Side-chain swaps in a minibinder against a Rhizobium DUF6894 protein

The target was a DUF6894 domain-containing protein from Rhizobium.

Target sequence: MPRFCFNVASGTGTVVDPEGSQLATIEDAGREAVQDERALMSQAVLSGKDTSARKIHIYDEQGTLLLIVPFADTITSAE

Starting 75-residue minibinder: MSAEERFKRIAREVARKERERLGLRSEEEIERKVEEAYRRFRHLPGLISAGIVFLVYYYLFPGKSPEEIERLINQ

Here is the predicted structure of the unmutated complex.
């Protein structure tokens, strides 16, 4: 089963995924990133913080960047 | 490894790394913080390891900004 690394990038730096996760497909990794980003934003908002400018960069085991999932893309604005 | 075991392992690593800033003077105090953090977040959906690190930092340092948390993680 493939392993994907999920690094959390901001305008000031990157938190590197210390372990990676084994998931069947890149599509599963994308869904995992969406789920995790919403969880992280929800906890930041409870403390009055907006982290929606962050992104997750998903890499394969060879270090190839496969996908970028911006936090902001996982939520929609109410008008 | 179970989701609980993985969360607690990561939380323990963070608590040990930050033990001086947190004033944790024994393994018993560290383990108490690990249990508290797990209890706070156990019902969130499965998380990637970097996400667990952020959640643990949010719990342990609730007054710090996202940028301050990022700096602590990367020390």
């Amino acid at each position: 089963m493939p392993r994907f690394c999920f690094n959390v990038a901001s305008g000031t730096g990157t938190v590197v995924d210390p372990e990676g996760s084994q998931l069947a497909t890149i599509e599963d990794a994308g869904r995992e990133a969406v789920q995790d980003e919403r969880a992280l934003m929800s906890q930041a908002v409870l403390s009055g913080k907006d982290t929606s400018a962050r992104k997750i960069h998903i890499y394969d085991e060879q270090g190839t960047l496969l996908l970028i999932v911006p936090f902001a893309d996982t939520i929609t604005s109410a008008e | 490894m179970s989701a609980e075991e993985r969360f607690k392992r990561i939380a323990r690593e963070v608590a040990r790394k930050e033990r001086e800033r947190l004033g944790l003077r024994s393994e018993e105090e560290i383990e108490r913080k690990v249990e508290e953090a797990y209890r706070r977040f156990r019902h969130l959906p499965g998380l990637i390891s970097a996400g667990i690190v952020f959640l643990v930092y949010y719990y342990l340092f609730p007054g710090k900004s996202p940028e301050e948390i990022e700096r602590l993680i990367n020390q």

All structures and binding effects described here were computed, and none was measured.

In the first step, A50L in the binder was predicted to weaken binding greatly. Ala50, in helix 3, had only grazed the target's Phe6, Val8, Val15, Asp17 and Pro18. With leucine, the binder could not be placed reliably on the target, suggesting that a branched, nonpolar side chain fitted this site poorly. The starting design remained the current lead.

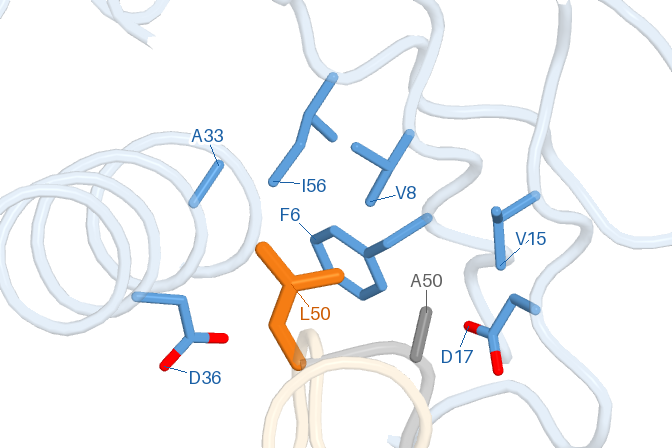
A50L laid onto the earlier pose, with the old side chain gray, the new one orange and target residues, including Phe6, Val8, Val15 and Asp17, blue. Dashes in these pictures mark polar contacts in a single prediction; the text goes by what most predictions agree on, which may be fewer bonds.

With S65E, predicted binding stayed about level. The binder's loop residue Ser65 had lightly brushed the target's Lys49, whereas glutamate lay against that lysine and formed a salt bridge. The charge pair brought no clear benefit in this design, and the swap was not kept.

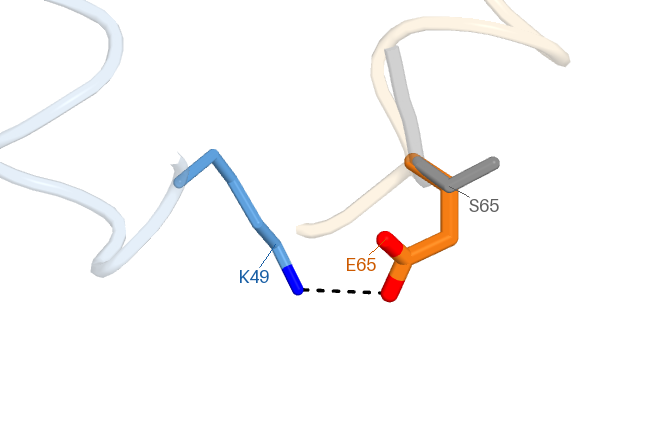
S65E beside the target's Lys49.

Given M1E, A50Q and F54L, the variant was expected to fall short of the current lead in binding. Binder position 1 made no lasting contact in either form. Gln50 lay against the target's Val15, Val16 and Asp17 and hydrogen-bonded to the Val16 backbone. Further along helix 3, Phe54 had touched the target's Val8, Val15 and Arg54, while leucine reached Val8 and Leu40. The decline could not be assigned to one swap, and the set was dropped.

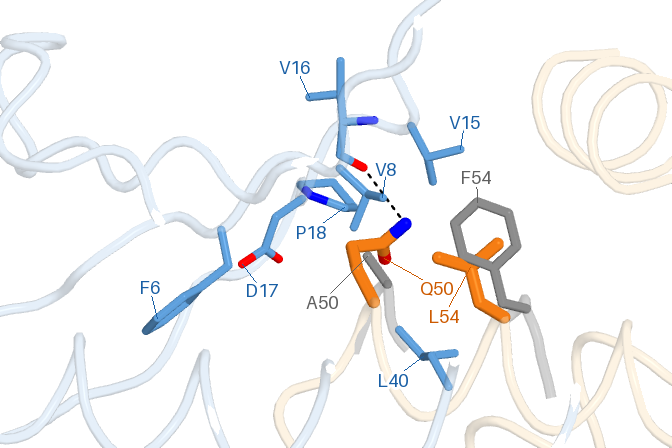
A50Q and F54L among target residues including Val8, Val15, Val16, Asp17 and Leu40.

In the variant with L44N, I48S and F54P, modelled binding was far weaker than in the current lead. The binder's loop residue Leu44 had rested on the target's Gln43, and its Ile48 on the target's Phe6, Glu32 and Asp36. No dependable complex emerged to show what replaced these contacts or those of Phe54. Proline lacks a backbone amide hydrogen and may have disrupted helix 3, although its effect was not isolated. The variant was discarded.

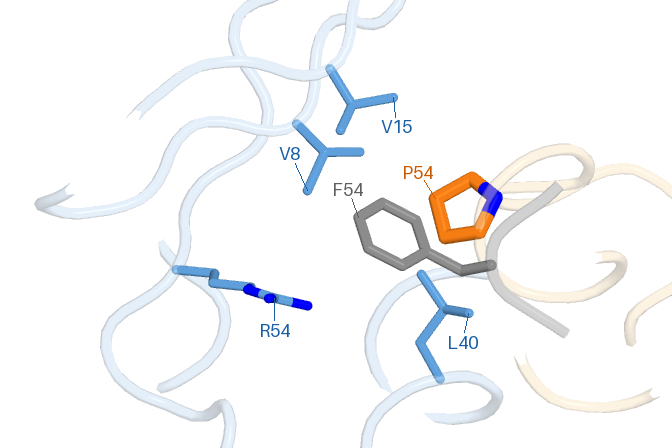
F54P laid onto the earlier pose, near the target's Val8, Val15, Leu40 and Arg54.

Together, I48S, A50Q and S65E were predicted to strengthen binding greatly. The binder's Ser48 gave up isoleucine's packing against the target's Glu32 and Asp36, but kept the Phe6 contact and the backbone hydrogen bond to Asp36, and added a side-chain bond to that aspartate. The binder's Gln50 hydrogen-bonded to the target backbone at Phe6 and Val15 and lay against Phe6 and Asp17, while its Glu65 paired with the target's Lys49.

A small hydroxyl plausibly suited the acidic patch and let glutamine settle differently than it had beside Ile48. Each swap had already appeared in a variant that brought no gain, so the benefit may have depended on the combination. All three were carried forward in the new lead.

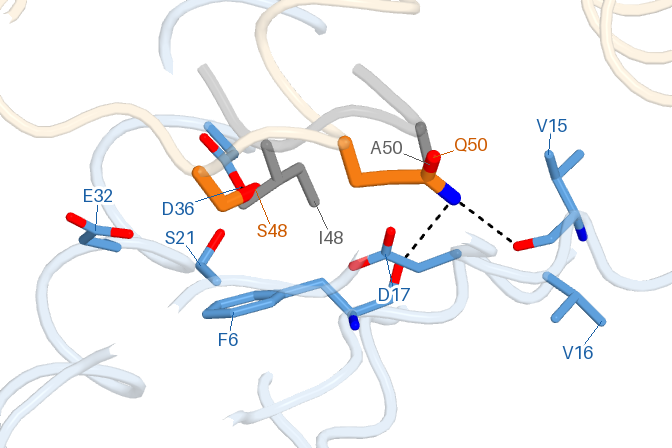
I48S and A50Q with target residues including Phe6, Val15, Asp17, Glu32 and Asp36.

After R6K, computed binding barely moved. Arg6, in binder helix 1, had hydrogen-bonded to the target's Ser21, which the shorter lysine only skimmed. That bond appeared to contribute little, and the current lead stood.

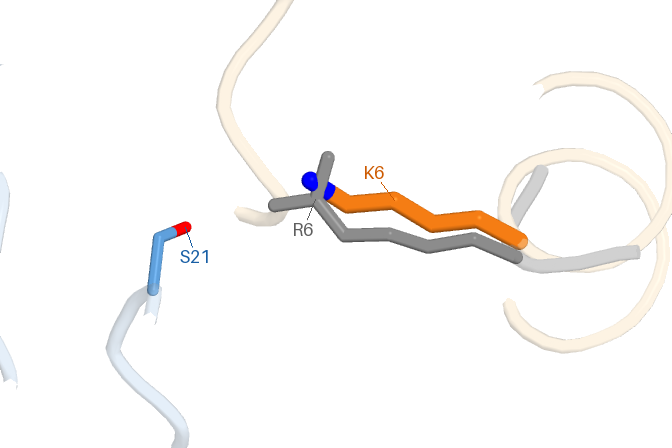
R6K beside the target's Ser21.

Given K33A, the variant was expected to bind about as well as the current lead. Neither lysine nor alanine at this helix 2 position held a contact with the target, consistent with a site outside the interface. The swap was not adopted.

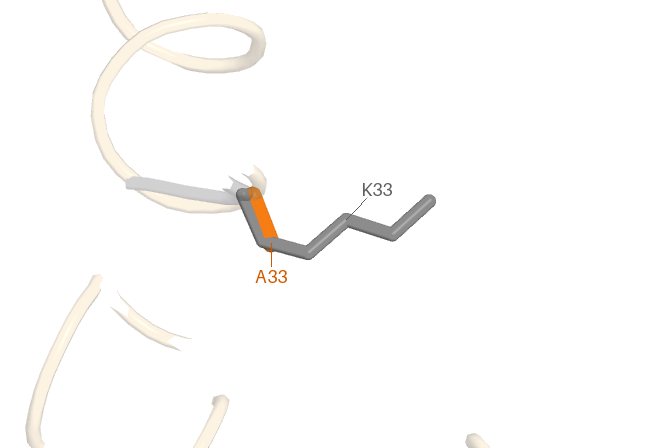
K33A, with no target residue near enough to draw.

In the variant carrying Q50H, F54L and P66E, the predicted association was much weaker than in the current lead. The binder's His50 kept the hydrogen bond to the target's Val15 backbone but lost the one to Phe6, and its Leu54 lacked phenylalanine's contact with the target's Val8. In helix 4, replacing Pro66 with glutamate traded packing on the target's Thr51 for a salt bridge with Arg54. Elsewhere, the binder's Arg9 lost its salt bridge to the target's Glu19. A rigid ring may have been a poor substitute for glutamine's amide, but the other swaps could also have contributed. None was kept.

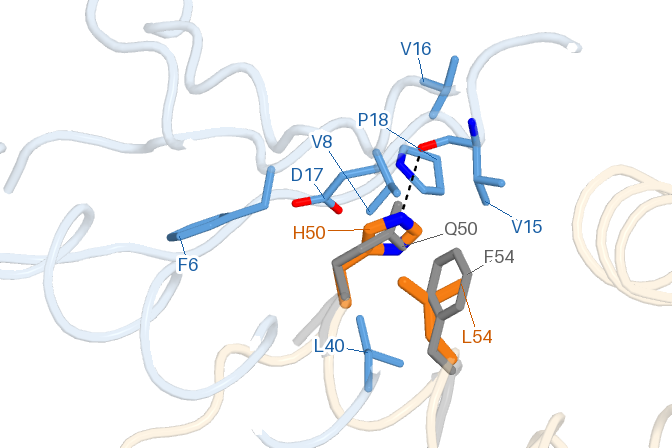
Q50H and F54L near target residues including Phe6, Val8, Val15, Asp17 and Leu40.

E65V alone was predicted to weaken binding sharply. Valine lost the salt bridge to the target's Lys49 and made no stable contact in its place, and the binder's Gln50 also lost its bond to the target's Phe6 backbone. Because serine had matched glutamate in the starting design, the charge pair may have mattered more in the remodelled interface, or the β-branched valine may have strained the loop. Glu65 was retained.

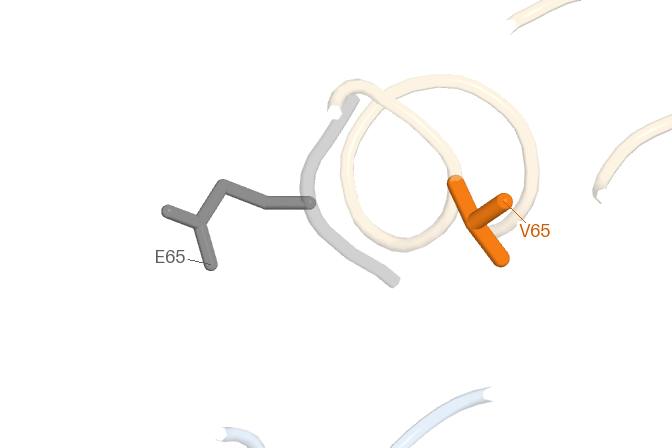
E65V, with the old binder laid onto the new pose and no target residue near enough to draw.

With A37L, predicted binding went up. Neither residue at this helix 2 position made steady contact with the target, so direct contacts did not explain the gain. Elsewhere, the binder's Arg40 gained a hydrogen bond to the target's Gln43, and its Pro45 and Gly46 engaged the target's Gln35, while its Arg6 and Phe41 let go of the target's Ser21 and Gln43, respectively. Leucine may have adjusted the packing of helix 2 and the following loop. This variant became the current lead.

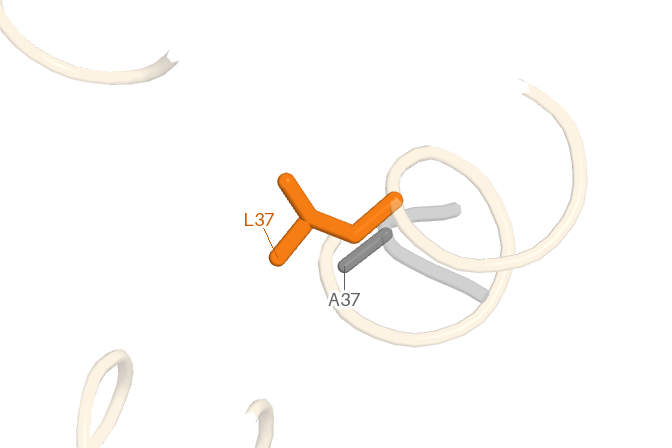
A37L, with no target residue close enough to be shown.

Given Y58Q, the variant was expected to roughly equal the current lead. Tyr58, in binder helix 3, had lain across the target's Leu40, Gln43, Ala44 and Thr51. Glutamine still touched Leu40 and hydrogen-bonded to its backbone and to the target's Arg54. Polar bonds may have offset the lost aromatic packing, and the swap was not carried forward.

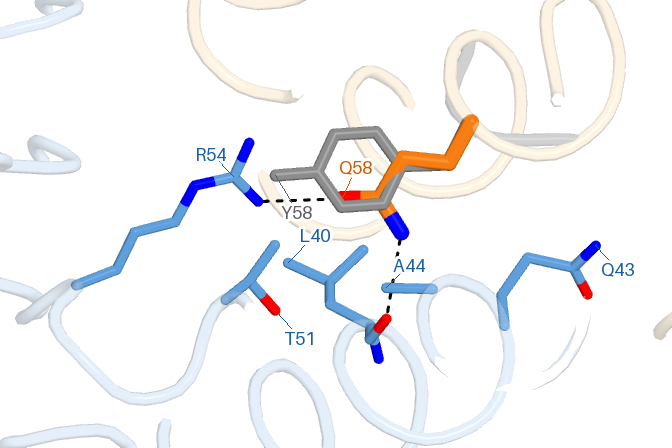
Y58Q with the target's Leu40, Gln43, Ala44, Thr51 and Arg54.

In the F54L variant, modelled binding was about as strong as in the current lead. Leucine kept contact with the target's Val8 and Leu40 but not Val15. This step suggested that F54L had not by itself caused the earlier declines, although those arose in different backgrounds. The binder kept Phe54.

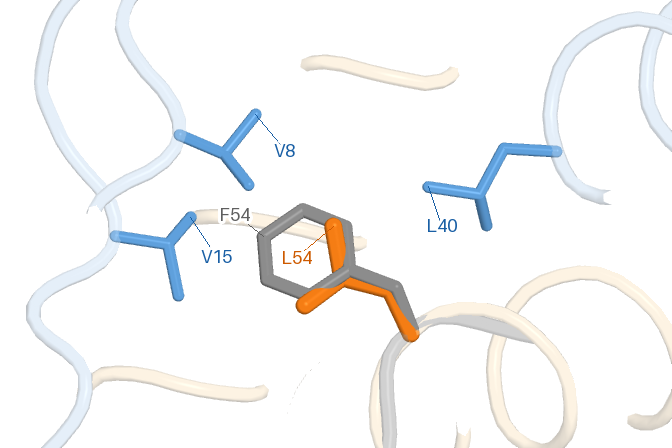
F54L with the target's Val8, Val15 and Leu40.

F54Y in the binder was predicted to leave binding essentially as it was. Tyrosine covered the target's Val8, Val15 and Leu40 as phenylalanine had, and its hydroxyl gained no hydrogen bond on this nonpolar patch. The current lead was unchanged.

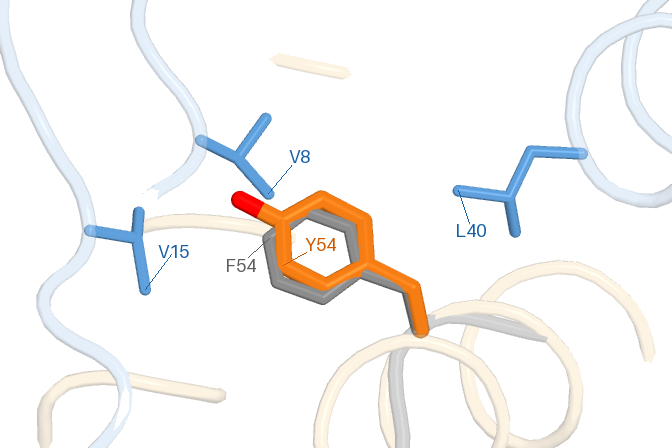
F54Y beside the target's Val8, Val15 and Leu40.

With Q50M, L55V and Y59V, all in helix 3, computed binding fell steeply. Methionine lay against the target's Phe6, Val15, Val16 and Asp17 but could not reproduce glutamine's hydrogen bonds to the backbone. The binder's Leu55 had touched the target's Ala39, Leu40 and Gln43, whereas the shorter valine reached only Ala39. Binder position 59 contacted Gln43 in both forms. Lost hydrogen bonds and thinner packing were both plausible causes, and the set was dropped.

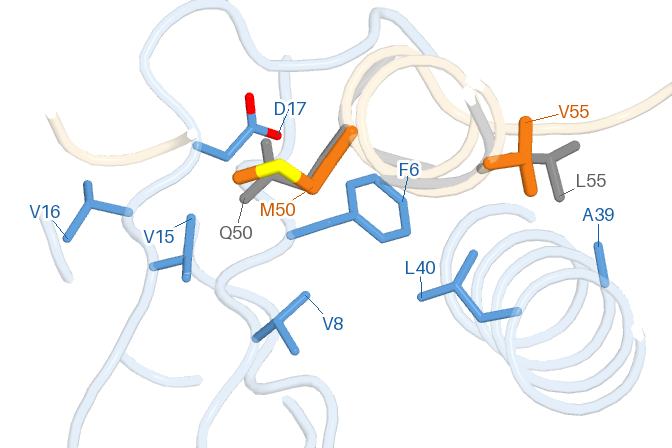
Q50M and L55V among target residues including Phe6, Val15, Asp17, Ala39 and Leu40.

Given G46Q, the variant was expected to bind on a par with the current lead. Glutamine at this loop position preserved glycine's backbone hydrogen bond to the target's Gln35 and added a bond to Glu32, while the binder's Pro62 lost its backbone bond to the target's Ser47. The exchange brought no clear advantage, and Gly46 stayed.

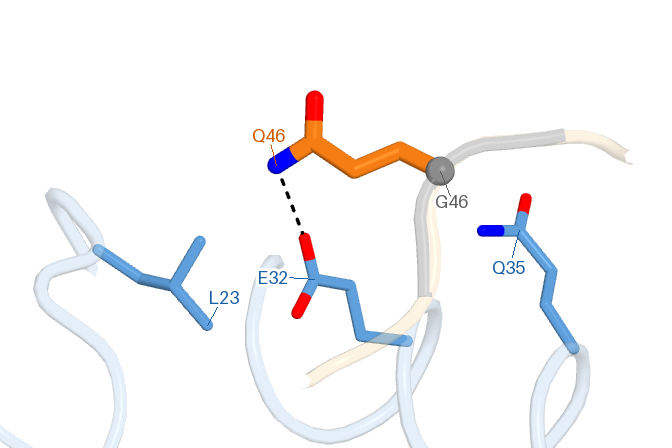
G46Q near the target's Leu23, Glu32 and Gln35.

In the F54V variant, predicted affinity was similar to that of the current lead. Valine touched only the target's Leu40, giving up Val8 and Val15, which implied that full coverage of the patch was unnecessary. The swap was not kept.

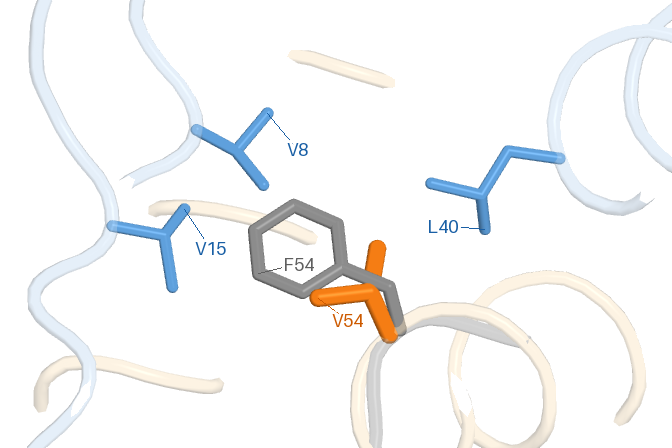
F54V near the target's Val8, Val15 and Leu40.

The best design overall carried A37L, I48S, A50Q and S65E. Its interface was modelled with confidence, and it was predicted to bind far better than the starting design.

Final sequence: MSAEERFKRIAREVARKERERLGLRSEEEIERKVEELYRRFRHLPGLSSQGIVFLVYYYLFPGKEPEEIERLINQ

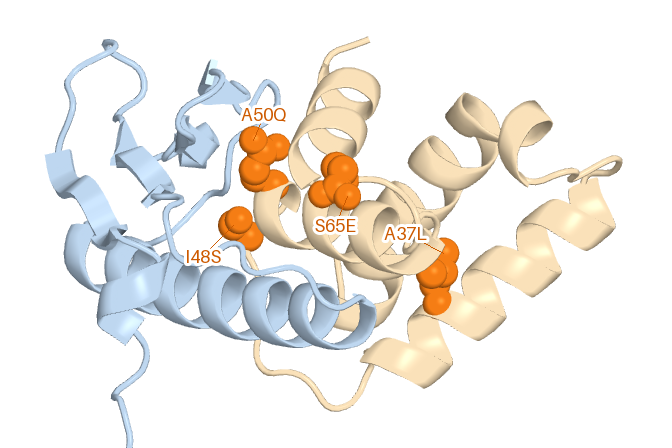
The final complex, with the target pale blue, the binder pale orange and side chains that differ from the start as orange spheres.

For this target, the predictions favored a combination of polar binder residues: a small hydroxyl at position 48 for the target's Asp36, a glutamine amide at 50 for its Phe6 and Val15 backbone, and a negative charge at 65 for its Lys49. Leucine at binder position 37 helped, apparently indirectly. The binder's Leu55 and Tyr58 packed around the target's Leu40 and Gln43, and its Arg9 and Glu70 paired with the target's Glu19 and Arg54, although neither of those binder charges was varied. Binder position 54 accepted phenylalanine, tyrosine, leucine or valine, and positions 46 and 58 tolerated glutamine without benefiting from the added hydrogen bonds.

The predictions disfavored valine at binder position 65 and, in the starting design, leucine at 50. They also argued against histidine or methionine at 50, proline at 54 and a shorter side chain at 55, though less firmly, because these appeared only alongside other swaps.